Student: An arginine on one of the target's helices catches my eye, because a loop and two helices of the starting minibinder all meet it. The target is a YbaB/EbfC family DNA-binding protein from Pseudonocardiaceae.

Target sequence: MAHYRDQRASALDYQRRLGEVAATATSPRRVVSVTVGGQGQVTDVSFPTGAYKRMAPAELASAILSTIAEARDKALDEAADLLAPMLPPGLDARQVMRGQADIGAVLPPEPPVVGLTEEEL

Starting binder: DNIAWIYAVLYVAIINLARAAPSDSDRRKTLEALKKRLQKILADDKMSDEELKKEFKKIYRRLQELKAELQ

Predicted complex (target, then binder):
């Protein structure tokens, strides 16, 4: 039926667009640059300058971690913008993308009579 | 509005749990396999919407089990 074909197409389009999300953040003084994908995964870490060579290991680690967090926030916000039009009322896309939403509370309940009970079997 | 958002929410839930699991762990491998299963279910154009919902519920139950194990 056309309605369900549209829903499948929307889900596939979401998956495709999510796979194209990439956000980059760069630390102060351009010490480190990090790219994160729409699934929250780090895909690249680079050191655009030589500044890392003059940093204590703890200082460098802190810069890397904070830059990852910035890049992840940007990527998840972009992914949330893709998700938001699809969600029912009561779900916050930014919370869903960060694993902070109660998904169990919004999944469809048991059906009124027929289909859902059979689906559980 | 039923299957599309359910798919998206399940897909993201799997990704979030996989990211929380240690690299190279059996649990991460299981979650990656579950993600691929979800993708295959949606791509199967011979599967009815009712069959899709049934498979989505199985994936959700498996996610709840895996989430409990990570706690």
């Amino acid at each position: 039926m056309a309605h369900y074909r549209d829903q499948r197409a929307s889900a596939l389009d979401y998956q495709r667009r999510l796979g194209e999300v990439a956000a980059t953040a760069t630390s102060p003084r351009r010490v480190v640059s990090v790219t994160v994908g729409g699934q929250g995964q780090v895909t690249d870490v680079s050191f655009p300058t030589g500044a890392y060579k003059r940093m204590a290991p703890a200082e460098l680690a802190s810069a890397i971690l904070s830059t990852i967090a910035e890049a992840r926030d940007k990527a998840l916000d972009e992914a949330a913008d893709l998700l938001a039009p699809m969600l029912p009322p009561g779900l916050d896309a930014r919370q869903v993308m960060r694993g902070q939403a109660d998904i169990g509370a919004v999944l469809p309940p048991e059906p009124p009579v027929v289909g859902l009970t059979e689906e559980e079997l | 509005d039923n299957i599309a958002w359910i798919y998206a929410v399940l897909y993201v839930a799997i990704i979030n749990l996989a990211r929380a699991a240690p690299s190279d762990s059996d649990r991460r491998k299981t979650l990656e396999a579950l993600k691929k299963r979800l993708q295959k279910i949606l791509a199967d154009d011979k599967m009815s919407d009712e069959e899709l919902k049934k498979e989505f519920k199985k994936i959700y139950r498996r996610l709840q089990e895996l989430k409990a194990e990570l706690q």

How do they fit together?

Tutor: That is target Arg8. Beyond it, binder helix 1 runs from target Gln7 past Tyr14 and Met86 toward Val96 and Gln39, while helix 3 reaches target Ile103 and Leu107. All structures here are modelled, and the effects on binding are predicted from them, not measured.

Student: The first round puts p.Lys53Glu in binder helix 3. What happens?

Tutor: It underperforms the starting design in silico. Lys53 has no stable partner, whereas Glu53 lies against target Val113 and Val114 and hydrogen-bonds to the latter's backbone. However, the binder shifts, and its Trp5 loses target Val106 and Pro108, which may cost more than the new contacts return.

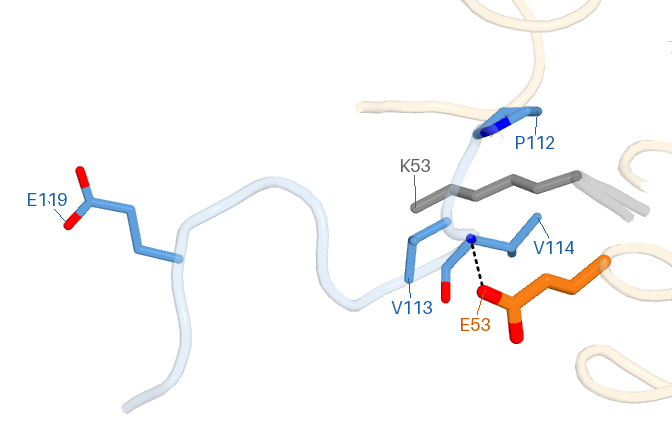
Binder p.Lys53Glu is shown near target Val113 and Val114, with the old side chain gray, the new one orange and target residues blue. These views use one predicted model apiece and draw its polar contacts as dashes; the description keeps to bonds found in a majority of the models.

Student: What about p.Ile3Ser/p.Lys57Tyr, in helices 1 and 3?

Tutor: The pair ties in silico, so the starting design remains the current lead. Lys57 only grazes target Glu110, while Tyr57 rests on Glu110 and Pro111 and hydrogen-bonds to the target's Pro108 backbone. Ser3 largely gives up Ile3's hold on target Gln7, and hydrogen bonds to target Gln15 and Gln39 disappear. Gains and losses may cancel.

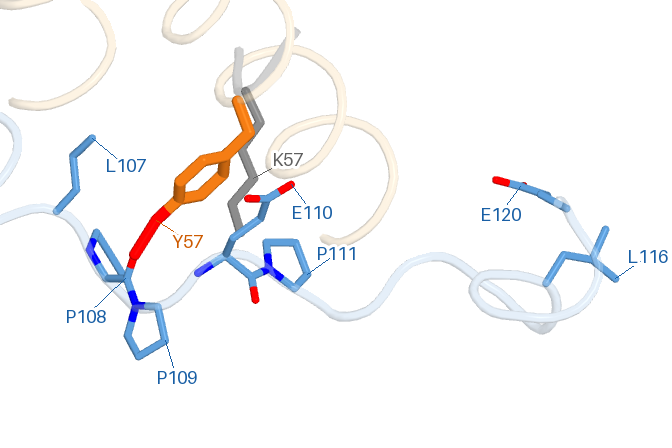
Binder p.Lys57Tyr is shown with target Pro108, Glu110 and Pro111.

Student: And p.Ala43Asn, in helix 2?

Tutor: It matches the current lead in silico and is not kept. Alanine makes no lasting contact and asparagine merely brushes target Leu12, suggesting a peripheral position.

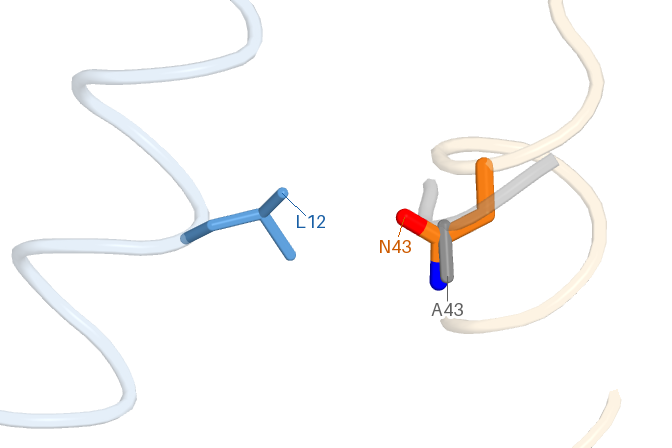
Binder p.Ala43Asn appears beside target Leu12.

Student: How does p.Asn16Ser/p.Leu42Val, in helices 1 and 2, fare?

Tutor: This variant underperforms in silico. In the current lead, Asn16 hydrogen-bonds to the backbone of target Val96, and Leu42 nestles against target Arg8, Ala11 and Leu12. Shorter side chains might not reach those partners, but the variant cannot be placed reliably, and neither substitution can be blamed alone.

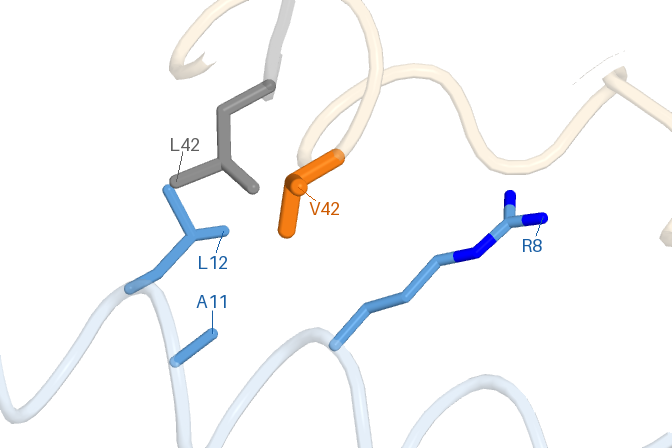
Binder p.Leu42Val is drawn with target Arg8, Ala11 and Leu12.

Student: What does p.Met47Asp do in the loop between helices 2 and 3?

Tutor: It underperforms in silico. Met47 skims target Arg8, and Asp47 only skims Arg8 and Tyr4, forming no salt bridge. The binder also moves, and its Trp5 parts from target Val106 and Pro108. A charge here may disturb the loop and thereby the docking.

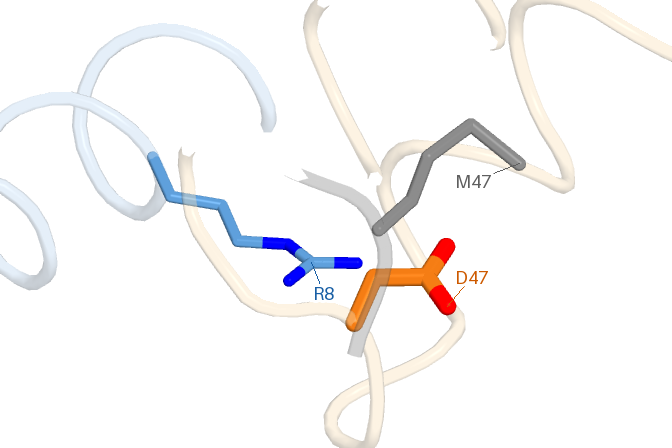
Binder p.Met47Asp appears with target Arg8.

Student: Next is p.Trp5Met/p.Lys57Arg, in helices 1 and 3.

Tutor: Together they outperform the start in silico, giving a new current lead. Trp5 spans a broad nonpolar patch on the target, of which the slimmer Met5 retains Met86 and Val106. Arg57 engages more than lysine does, lying along target Glu110 and Pro111 and hydrogen-bonding to the backbone of Pro109. Binder Ala4 also gains target Gln7's hydrogen bond and contact with Ala11, and binder Leu10 meets target Leu107. Flexible methionine may let helix 1 settle while arginine suits the acidic loop, but their contributions cannot be separated.

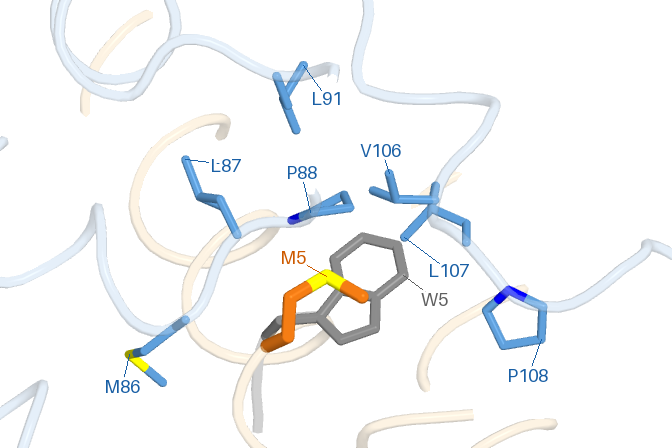
Binder p.Trp5Met is shown among target Met86, Pro88, Val106 and Leu107.

Student: On that background, what comes of p.Ala4Val in helix 1?

Tutor: Valine underperforms alanine in silico. Ala4 fits against target Gln7, Ser10 and Ala11. Val4 reaches target Met86 but loses Ser10 and the backbone hydrogen bond to Gln7, and the binder is displaced. The space seems too tight for a branched side chain.

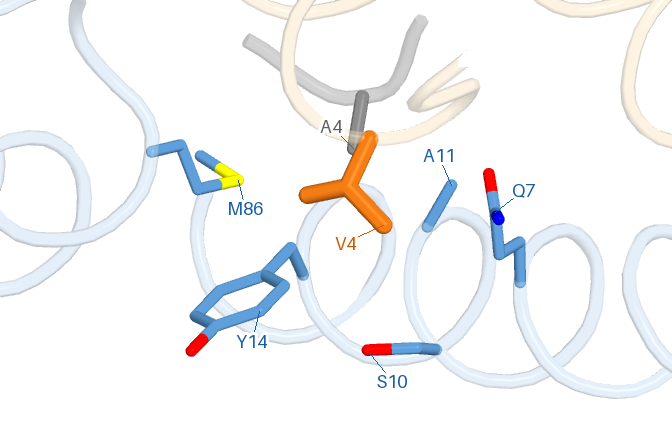
Binder p.Ala4Val is drawn with target Gln7, Ser10, Ala11 and Met86.

Student: And p.Lys58His, in helix 3?

Tutor: The result is level in silico, so lysine stays. Neither side chain holds a contact with the target, which probably explains the indifference.

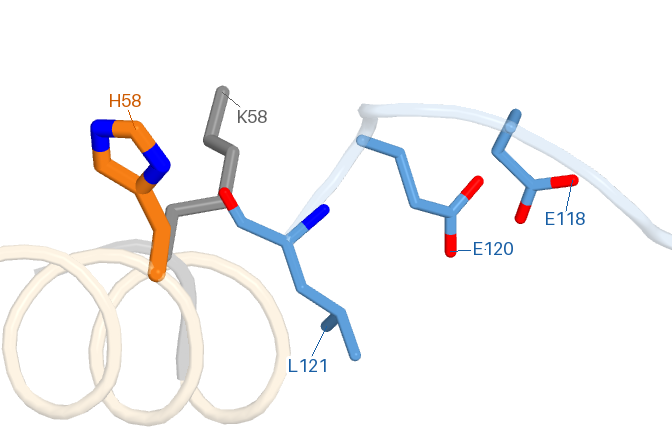
Binder p.Lys58His appears with target Glu118, Glu120 and Leu121.

Student: What about p.Lys54His, one turn earlier?

Tutor: Another tie in silico leaves the current lead in place. Lys54 has no regular partner, and His54 makes only glancing contact with target Glu118 and Glu119, apparently too little to matter.

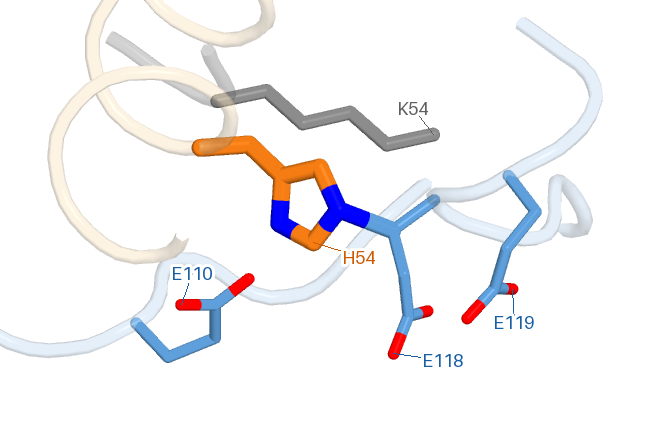
Binder p.Lys54His is shown with target Glu110, Glu118 and Glu119.

Student: Back in the loop, how does p.Met47Leu do?

Tutor: It performs comparably in silico and is not adopted. Met47 lightly touches target Tyr4, and Leu47 touches Tyr4 and Arg8 just as lightly. Given the earlier aspartate result, this position may prefer a nonpolar side chain for the loop's own sake.

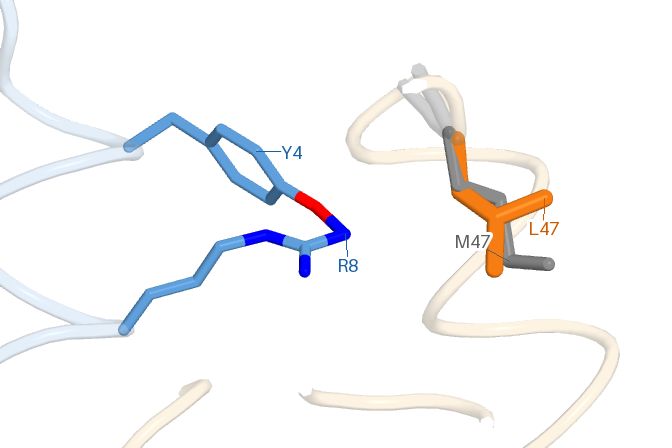
Binder p.Met47Leu appears beside target Tyr4 and Arg8.

Student: What follows from p.Arg57Pro in helix 3?

Tutor: It underperforms by a wide margin in silico. No dependable docking emerges. Proline cannot offer arginine's hydrogen bond to target Pro109 or its reach along Glu110 and Pro111. It also lacks the amide hydrogen a helix needs, so the binder's fold may suffer too.

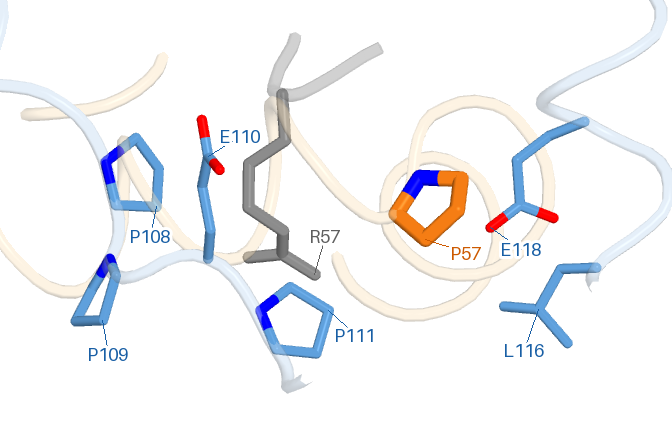
Binder p.Arg57Pro, overlaid on the earlier design's pose, is shown with target Pro109, Glu110 and Pro111.

Student: And the loop substitution p.Asp45Leu?

Tutor: It comes out even in silico and is set aside. Asp45 grazes target Tyr4 and Arg8, while Leu45 grazes only Arg8. The binder repositions, trading backbone hydrogen bonds to target Gln7 for packing on target Arg8, Met86 and Pro88, seemingly a balanced exchange.

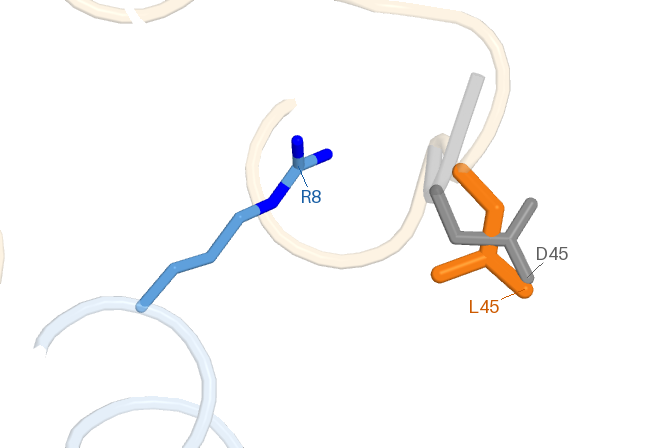
Binder p.Asp45Leu is shown near target Arg8, with the old binder overlaid on the new pose.

Student: How about p.Ala4Ser/p.Tyr11Glu, both in helix 1?

Tutor: In silico, the pair underperforms the current lead. Ser4 preserves alanine's packing but not its backbone hydrogen bond to target Gln7. Tyr11 lies against target Gln15 and Leu18, whereas Glu11 scarcely reaches the target, and binder Asn16 loses its hydrogen bond to target Met97. Replacing an aromatic ring with a charge beside leucine is a plausible cause, though this round does not isolate it.

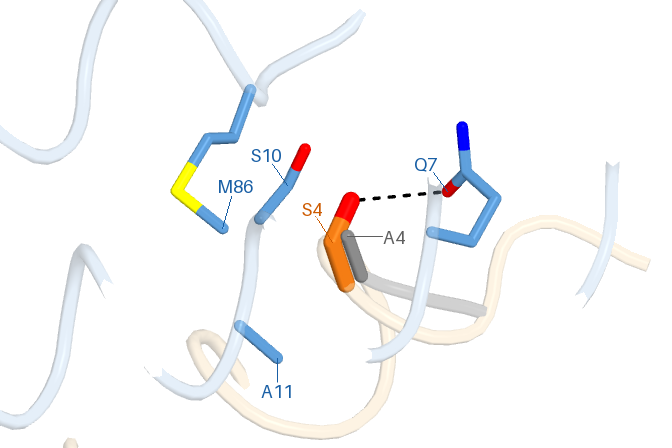
Binder p.Ala4Ser is drawn with target Gln7, Ser10 and Ala11.

Student: What does p.Asp45Pro do in the loop?

Tutor: It outperforms in silico and joins the current lead. Pro45 gives up aspartate's faint contacts, so the benefit looks indirect. Binder Asp49 gains a salt bridge with target Arg8, while binder Leu42 loses its backbone hydrogen bond to that arginine. Since leucine also removes the charge without helping, proline's rigidity may be what matters, shaping the loop around Arg8.

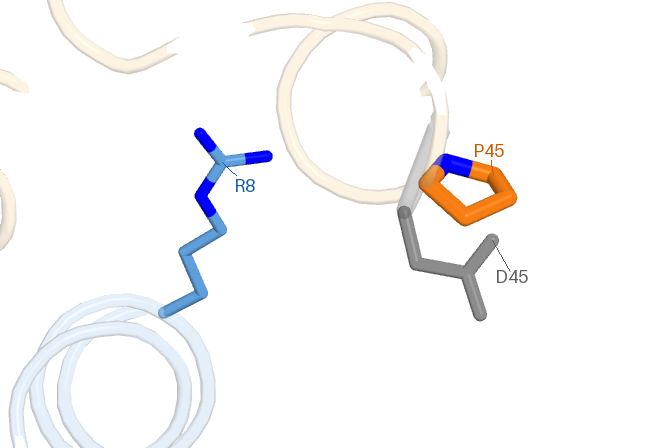
Binder p.Asp45Pro appears with target Arg8.

Student: And p.Asn2His, just before helix 1?

Tutor: Performance is essentially unchanged in silico, and asparagine stays. Both residues merely brush target Gln7. Binder Arg57 loses its packing against target Pro108, without evident cost.

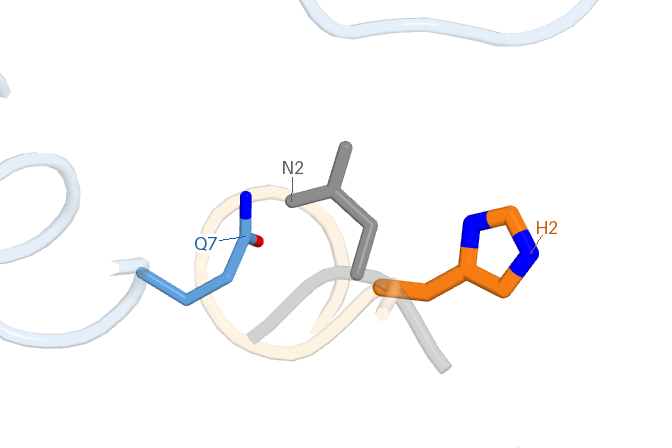
Binder p.Asn2His is shown beside target Gln7.

Student: What happens with p.Ala8Ile in helix 1?

Tutor: Isoleucine outperforms alanine in silico and is carried forward. Ala8 meets target Tyr14 and Met86, and Ile8 keeps both while extending to target Gln15 and Leu83. The larger side chain probably fills a mostly nonpolar hollow that alanine leaves partly empty.

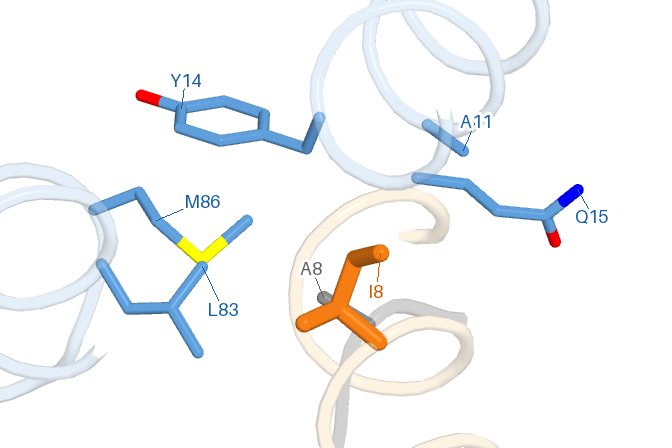
Binder p.Ala8Ile is drawn among target Tyr14, Gln15, Leu83 and Met86.

Student: And p.Val9Leu/p.Ala43Asn, in helices 1 and 2?

Tutor: They draw level with the current lead in silico and are not retained. Val9 touches target Ile103, Leu9 adds target Leu91 and Val96, and Asn43 again skims target Leu12. However, binder Met5 and Ile8 both lose target Met86, so packing may simply be redistributed.

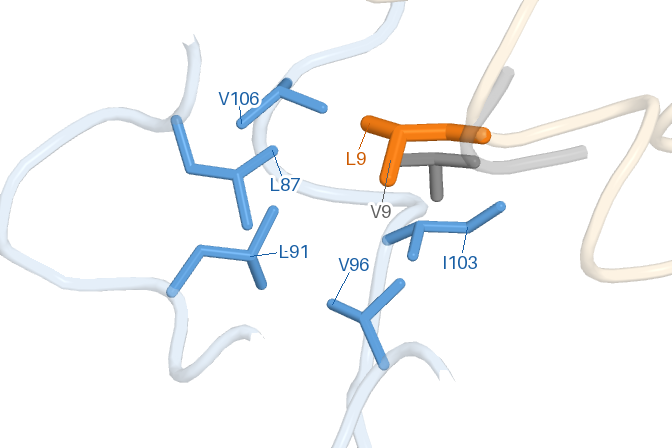
Binder p.Val9Leu is shown with target Leu91, Val96 and Ile103.

Student: Which design is best overall?

Tutor: The one carrying p.Trp5Met/p.Ala8Ile/p.Asp45Pro/p.Lys57Arg, which greatly outperforms the start in silico and has a confidently predicted interface.

Final binder: DNIAMIYIVLYVAIINLARAAPSDSDRRKTLEALKKRLQKILADPKMSDEELKKEFRKIYRRLQELKAELQ

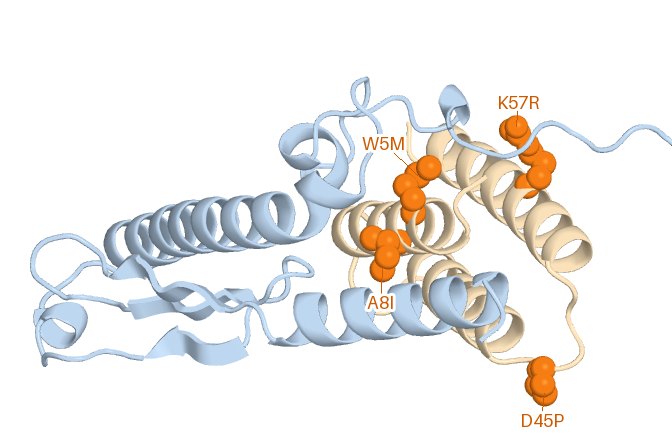
The final complex shows the target in pale blue and the binder in pale orange, with side chains that differ from the start as orange spheres.

Student: So what does this target want from a binder?

Tutor: The predictions favor a largely nonpolar helix 1 with side chains sized to their spaces. That means small Ala4 against target Ser10 and Ala11, larger Ile8 against target Tyr14, Leu83 and Met86, and Met5, Val9 and Val12 on the neighboring hydrophobic surface. Around these, binder Tyr7 and Tyr11 hydrogen-bond to target Gln15 and Gln39, and binder Asn16 to the backbone of target Val96 and Met97.

At target Arg8, they favor nonpolar Leu42, acidic Asp49 and a loop containing Pro45. On helix 3, binder Tyr60 covers target Ile103 and Leu107, while basic Arg57 and Arg61 meet target Glu110. The gain from Met5 and Arg57 is known only for the pair.

They disfavor valine at binder position 4, acidic residues at 47 and 53, and especially proline at helical position 57. Shortening 16 and 42 together also fares poorly, as does pairing serine at 4 with glutamate at 11. A new contact is best judged alongside what it displaces elsewhere in the modelled interface.